Mutating a minibinder against ribosome-binding factor A

The starting design is a 93-residue minibinder with four helices. It meets its target, ribosome-binding factor A from a Deltaproteobacteria bacterium, mainly through helix 2, with support from helices 3 and 4 and the tail. All structures and outcomes here are computed, and none has been tested in the laboratory.

Target sequence: MSSRRPERVAHLVQAELARLLLEEARNPLLRQVIVTAVRMTPDLHIARVYFRTLAGGTARDDVSRALARSAPFLRAEIGHALAMRGTPELRFTYDDVPDTADRVDALLRGPARPRDDEEA

Starting design: SEQDEEDEEEGEELEEIFPREDFIRAMQFIQLNAVAIYLLIDAVEEEGDEEARELLSEKMAEIRRRFRRIMPGGSEEEIERVFYMLLRLFFPQ

This is the structural model for those sequences.
């Protein structure tokens, strides 16, 4: 039985961060941020935020710097929205995991799109 | 190689069809739903939950409908390609 509190907090932080990036981010670089995961330390002092960019690796450094510059604002808003006694520090890490599999499509076996009949 | 050239031409066609802003708006819609989608994926994977599978299917249909509104100039095939491109970014593996 693993502790469920850090996982619950991680989900809440991720959802609130998604809202803040949509509604409060004025820097155009932050509009392309994709949050792929949030992981909390067990003591809830650090929220590790994994992210990707729509522009891919070429935007990585600029977006990382913009996130770091915005982190105090984002931290304060998360703490207020979630009514946390101790607001976690936000640490942003670019997510390098390859996106080579269609996980959701496999789960659905969806009628979405059969492959075309043409083969090379 | 010749296959790489065809893939690059296809990607360039999508970028010519859809402005960057449309991709951002489409991505943002998935992002606002990502935690809910992740929890449904988890329920299907860990428990074989058929109700969660139906809800996940309904959510994917909802996203496709929203994409048609975000990208009104795109064909069904073009919108479907953007849909899968973005899903791979959010839910790899």
């Amino acid at each position: 039985m693993s502790s469920r509190r850090p996982e619950r907090v991680a989900h809440l932080v991720q959802a609130e961060l998604a809202r803040l990036l949509l509604e409060e981010a004025r820097n155009p670089l932050l509009r392309q941020v994709i949050v792929t995961a949030v992981r909390m330390t067990p003591d809830l002092h650090i929220a590790r935020v994994y992210f990707r960019t729509l522009a891919g690796g070429t935007a990585r450094d600029d977006v990382s710097r913009a996130l770091a510059r915005s982190a105090p604002f984002l931290r304060a808003e998360i703490g207020h929205a979630l009514a946390m006694r101790g607001t976690p520090e936000l640490r942003f890490t670019y997510d390098d995991v390859p996106d080579t599999a269609d996980r959701v499509d496999a789960l659905l076996r969806g009628p979405a799109r059969p492959r075309d009949d043409e083969e090379a | 190689s010749e296959q790489d050239e065809e893939d690059e031409e296809e990607g360039e066609e999508l970028e010519e069809i859809f402005p960057r802003e449309d991709f951002i708006r489409a991505m943002q819609f998935i992002q606002l739903n990502a935690v809910a989608i992740y929890l449904l994926i988890d329920a299907v994977e860990e428990e074989g939950d058929e109700e969660a599978r139906e809800l996940l299917s309904e959510k994917m249909a909802e996203i496709r409908r929203r994409f048609r509104r975000i990208m009104p100039g795109g064909s069904e095939e073009e919108i479907e390609r953007v849909f899968y491109m973005l899903l791979r970014l959010f839910f790899p593996q």

Residues belong to the binder unless marked as the target's. Q31 hydrogen-bonds to the backbone of the target's strand at V33 and V35, while M27, L89 and F90 gather around target I34. Q28, L32, V35 and L39 follow the target helix from H11 to L22. I41, L56 and M60 cover another target helix at V104, L107 and L108. E21, E45 and R88 form salt bridges with target R31, R103 and D102, respectively.

Each mutant is compared with the reference, the best design so far, which at first is the starting design.

What do I24Q, E45L and L87V do together?

Result: Computed binding goes down sharply, and the mutant has no reliable placement on the target. In the reference, I24 lies against target R31 and E45 pairs with target R103. Leucine cannot make that salt bridge, which may contribute.

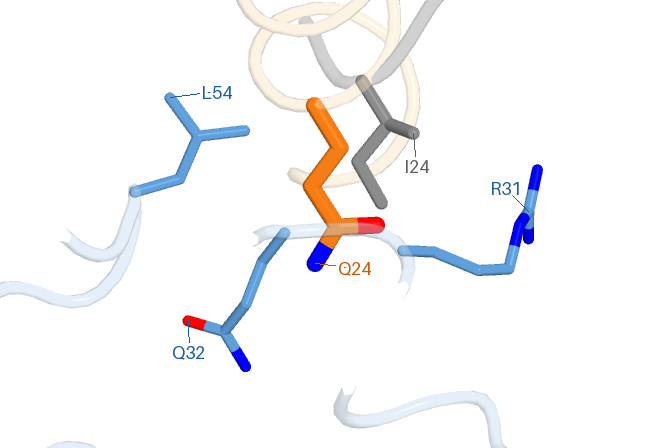
I24Q overlaid on the reference pose near target R31, Q32 and L54, with the old side chain gray, the new one orange and target residues blue. Each close-up shows one of several predicted models, with close polar atoms joined by dashes; the description keeps to bonds found in a majority of the models.

How do M27L, L56F and R88K fare?

Result: The mutant ranks far worse, with an uncertain pose. The original residues touch target I34, L108 and D102, respectively. Each replacement keeps the hydrophobicity or charge, so shape and reach may matter.

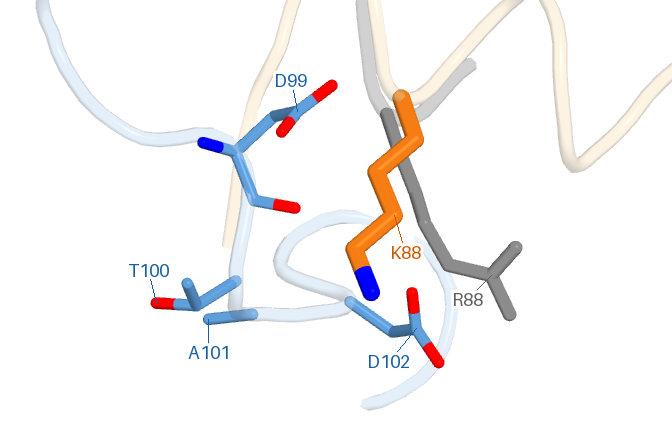
R88K overlaid on the reference pose beside target D99 to D102.

What follows from Q3E, I24F and M27A?

Result: The predicted effect is strongly negative, and no clear binding mode emerges. Alanine removes most of the side chain that rests on target Q32, I34 and L54, a plausible cost that cannot be separated from the other mutations.

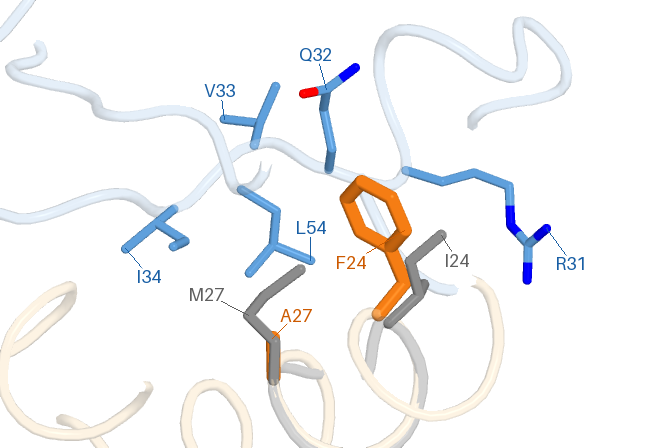
I24F and M27A overlaid on the reference pose near target R31, Q32, I34 and L54.

What does R64M do alone?

Result: It is predicted to be highly deleterious, leaving the pose unresolved. R64 has no persistent contact with the target, so the contacts do not explain this.

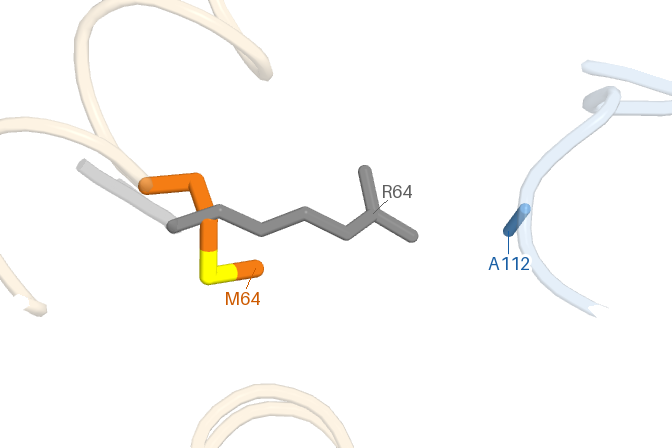
R64M overlaid on the reference pose near target A112.

How does F23I compare?

Result: It ranks far worse and cannot be placed with confidence. F23 only grazes target L54, which hardly accounts for so large an effect from exchanging a ring for a branched chain.

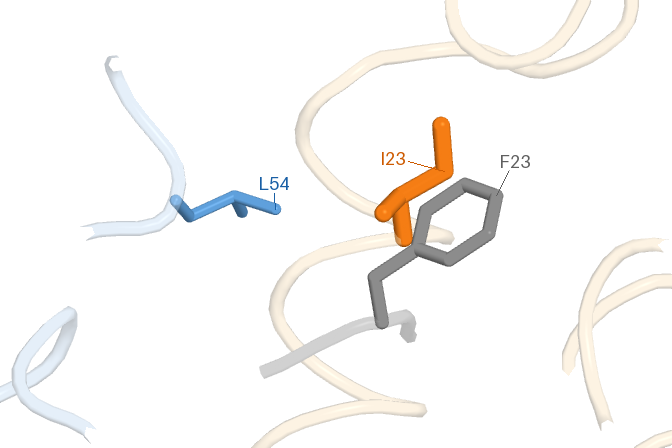
F23I beside target L54.

What happens with E21R, P72R and L89V?

Result: Computed binding falls steeply, with no dependable pose. E21R puts a positive charge where a salt bridge to target R31 stood, and L89V shortens a side chain touching target I34. Repulsion and looser packing are both possible causes.

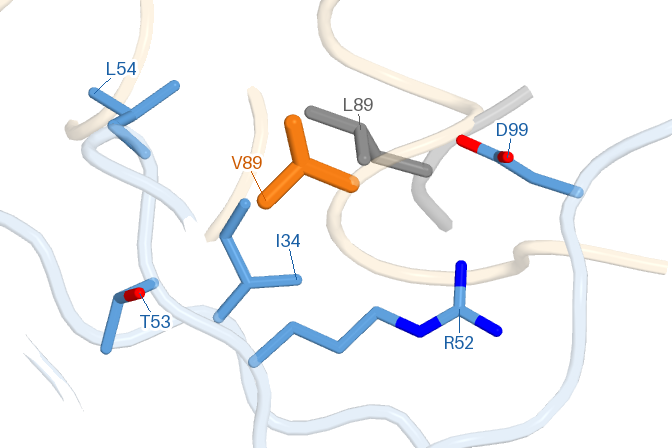
L89V overlaid on the reference pose near target I34, R52 and L54.

What is the effect of R20I, I24W and P92Q?

Result: The predicted effect is large and negative, and the placement is unclear. Tryptophan may be too bulky where I24 meets target R31, and glutamine replaces the rigid proline lying against target R52 and D99.

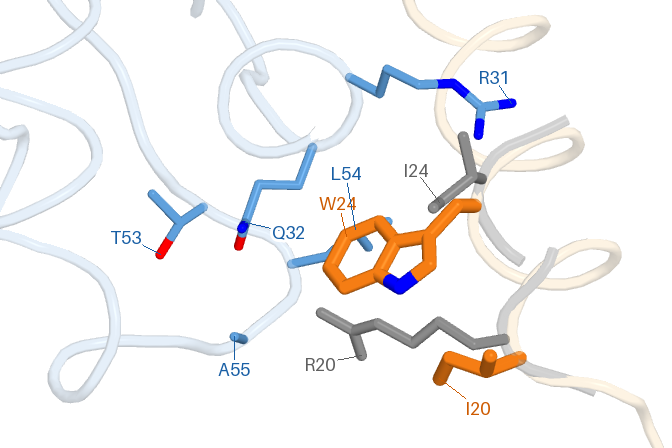
I24W and R20I overlaid on the reference pose near target R31, Q32 and A55.

Where do M27Q, Q31N and I41M rank?

Result: They rank far below the reference, without a settled pose. Asparagine is a carbon shorter than glutamine and may not reach the backbone of target V33 and V35. M27Q also brings a polar group to a largely hydrophobic patch.

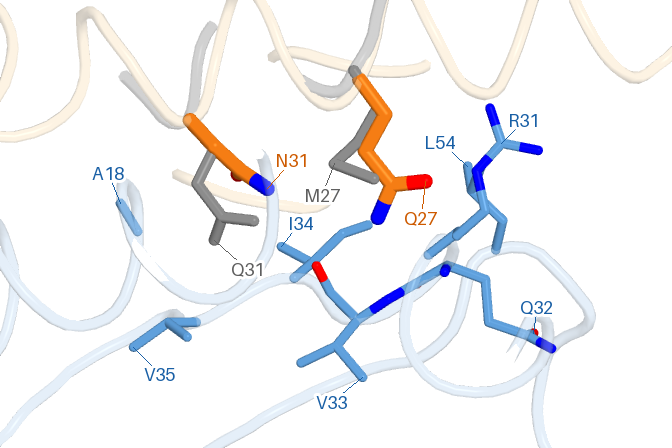
Q31N and M27Q overlaid on the reference pose near target V33, I34, V35 and L54.

What about F23I, Y38N and Y84K?

Result: The set is predicted to be strongly deleterious, and its pose is uncertain. It removes the tyrosine that hydrogen-bonds to target D105, but F23I alone already ranks far worse, so this says little about either tyrosine.

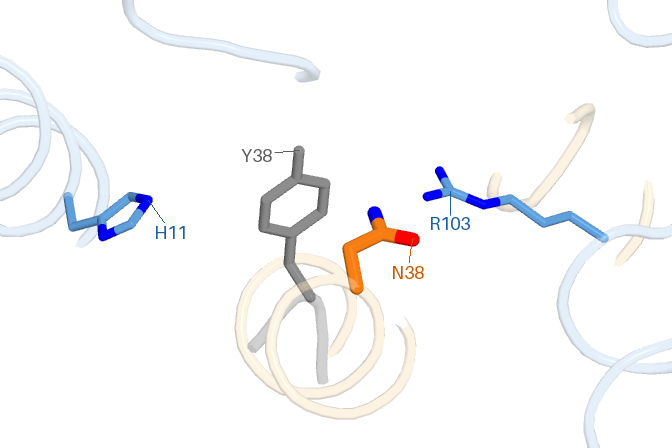
Y38N overlaid on the reference pose near target H11 and R103.

How does Q31N behave alongside K59L and E80D?

Result: Computed binding goes far down, with no trustworthy placement. Of the original residues, only Q31 steadily contacts the target. Its hydrogen bonds are the natural suspect, though R64M shows that positions without contacts can matter too.

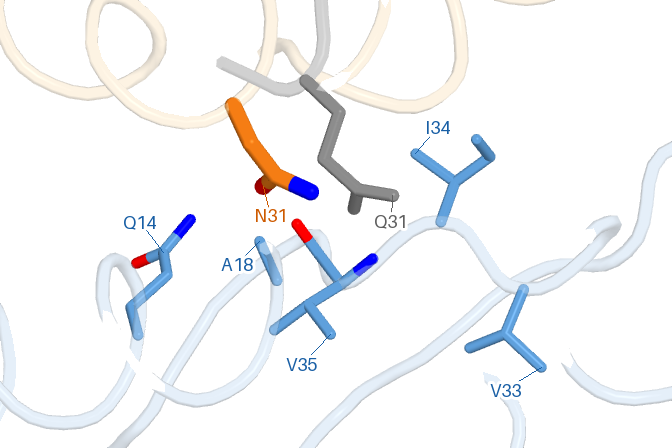
Q31N beside target A18, V33 and V35.

What comes of L32Q, V44I and R66E?

Result: The mutant ranks much worse and lacks a convincing pose. L32 sits against target L22, a hydrophobic pairing that glutamine probably suits less well. V44 only brushes target L107, and R66 has no regular partner on the target.

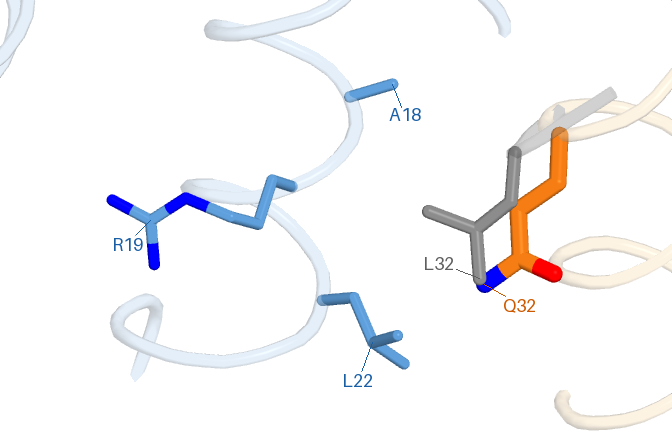
L32Q overlaid on the reference pose near target A18, R19 and L22.

What does E80W change?

Result: Its predicted effect is strongly negative, and the binding mode is undefined. E80 makes no lasting target contact, so the interface offers no explanation.

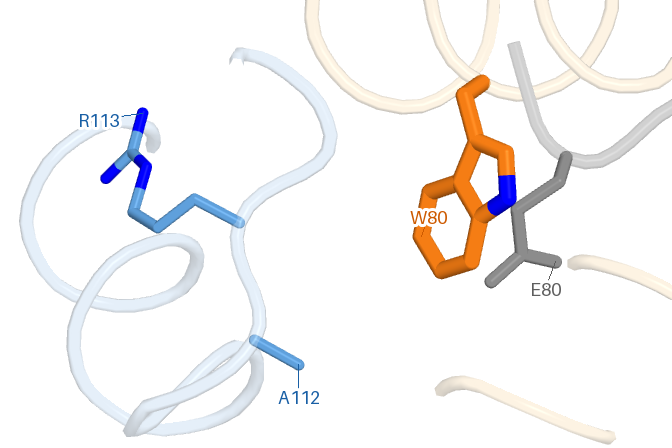
E80W near target A112 and R113.

How do V35H, L39T and R53M perform?

Result: Computed binding drops greatly, with no reliable pose. Histidine may crowd the spot where V35 fits against target H11, Q14 and A15. Threonine offers target H11 less surface, and methionine cannot reproduce the hydrogen bond from R53 to the backbone of target L107.

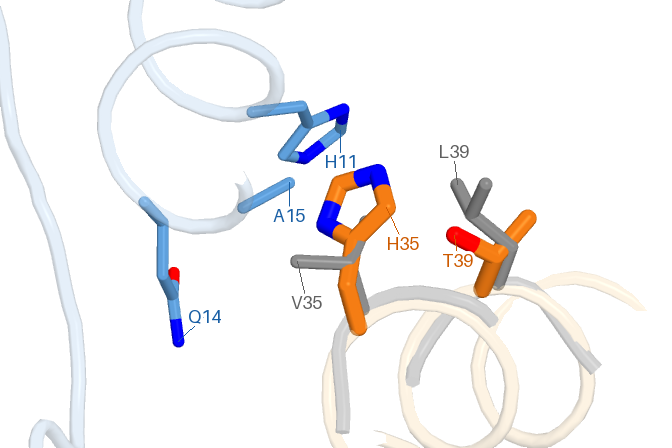
V35H and L39T overlaid on the reference pose near target H11, Q14 and A15.

What happens with L87V, L89R and F91L?

Result: The mutant ranks far worse, and its position is unresolved. L89R places a charge by hydrophobic target I34, while the other mutations shrink side chains near target V104. Any of these could contribute.

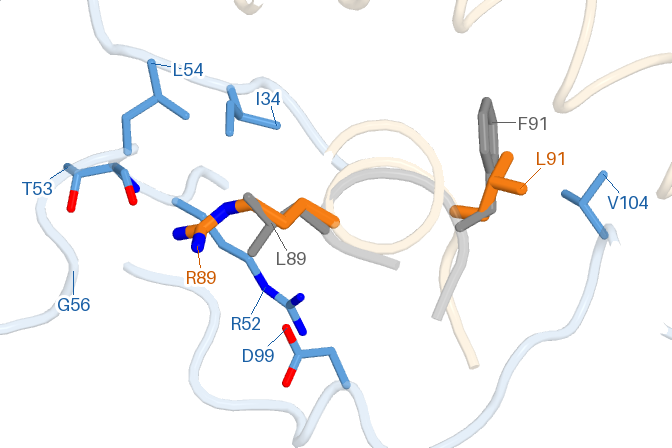
L89R and F91L overlaid on the reference pose near target I34, R52 and V104.

What do F23I, S57R and M85F do together?

Result: Computed binding goes up, and all three mutations enter the reference. Where S57 only skims target L108, R57 hydrogen-bonds to its backbone. I23 and F85 both settle against target L54, which their predecessors touch lightly at most. Elsewhere, E8 gains hydrogen bonds to the backbone of target G57 and T58, and D7 comes close to the like-charged target D99. R88 loses its salt bridge to target D102, and F91 its contact with target V104.

Since F23I alone ranks far worse, its effect appears to depend on one or both companions.

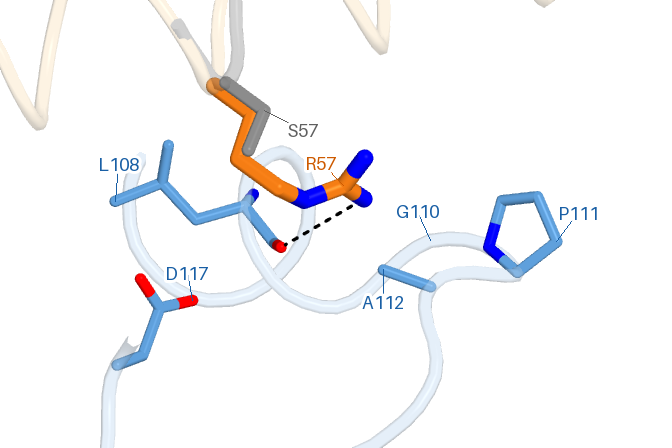
S57R beside target L108, G110 and P111.

What does D7N do alone?

Result: It is predicted to be beneficial and is carried forward. Asparagine resembles aspartate in size but is neutral, so it probably relieves repulsion from target D99. N7 itself touches that residue only lightly, while Q3 gains a hydrogen bond to its backbone.

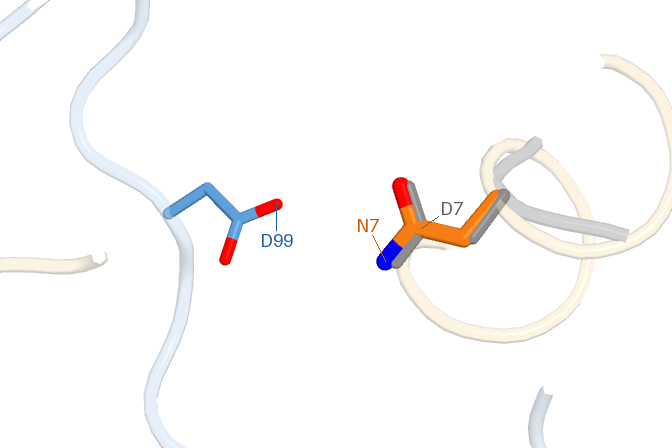
D7N beside target D99.

How do R20S, Y84H and L89F fare?

Result: The mutant ranks worse, so the reference stays. S20 gives up a faint contact with target Q32, and H84 lacks the tyrosine's hydrogen bond to target D105. F89 keeps target I34 and also reaches target R52 and L54, but I23 and F85 lose their hold on that leucine, suggesting that the larger ring displaces them. New links from D4 to target R60 and from N7 to target D99 evidently do not compensate.

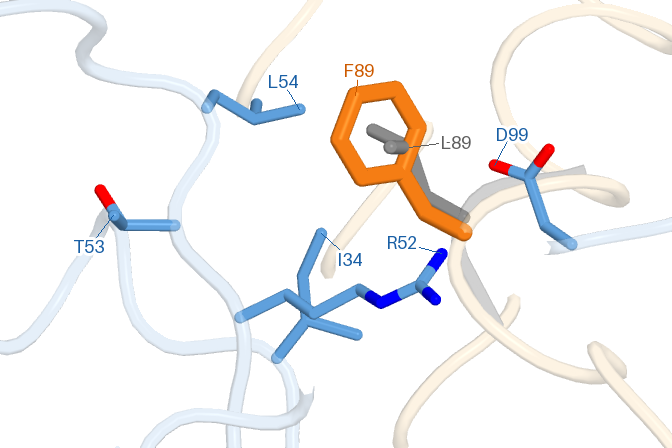
L89F among target I34, R52 and L54.

What is the effect of R20E, Y38Q and Y84R?

Result: The predicted effect is positive, and this mutant becomes the reference. E20 grazes target Q32 as R20 did, and Q38 drops a light contact with target H11. R84 trades the hydrogen bond to target D105 for a glancing contact with target D102. L32 gains contact with target R19, while M27, F85 and the R88 backbone part from target Q32, L54 and R52, respectively. Arginine may suit the acidic surface near position 84, but the contacts do not clearly explain the gain.

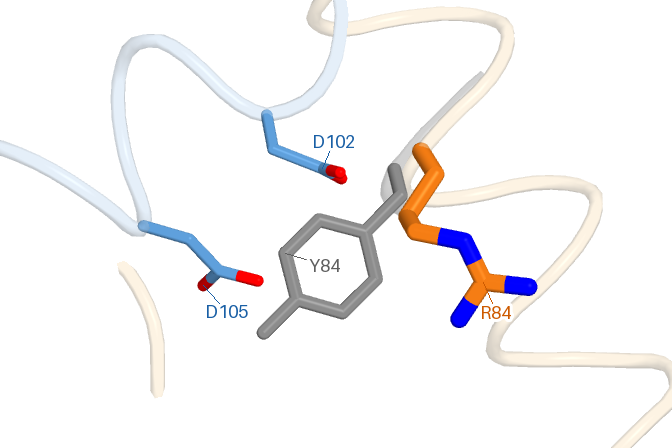
Y84R near target D102 and D105.

This last mutant is the best design overall. It carries D7N, R20E, F23I, Y38Q, S57R, Y84R and M85F, ranks far better than the start, and has a confidently predicted interface.

Final design: SEQDEENEEEGEELEEIFPEEDIIRAMQFIQLNAVAIQLLIDAVEEEGDEEARELLREKMAEIRRRFRRIMPGGSEEEIERVFRFLLRLFFPQ

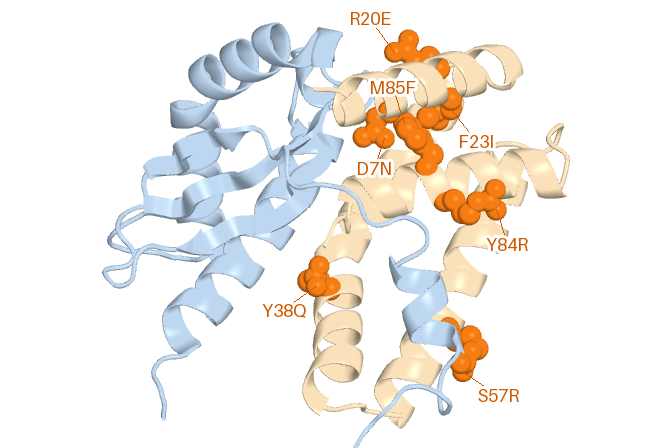
The final complex, with the target pale blue, the binder pale orange and side chains that differ from the start as orange spheres.

Against this target, the predictions favor a hydrophobic face with well-placed polar anchors. Glutamine at 31 reaches the target's strand backbone, M27, L89 and F90 cover target I34, and I23 meets target L54. L32, the compact V35 and L39 fit the target helix from H11 to L22, while I41, V44, L56, M60 and L87 supply nonpolar surface for target V104, L107 and L108. Around the edge, the favored design has glutamates at 21 and 45 facing target R31 and R103, arginines at 53 and 57 reaching the backbone of target L107 and L108, and polar helix 1 residues hydrogen-bonding to target T58, Y94 and D99.

The clearest predicted preference is for a neutral amide over an acid at position 7, beside target D99. Other cautions rest on grouped mutations and are less certain: avoid shortening Q31, putting polar or charged groups at 27, 32 or 89, adding bulk at 24, 35 or 89, and removing the acids at 21 and 45. The predictions also favor keeping R64 and E80, and support isoleucine at 23 only in the company of R57 and F85.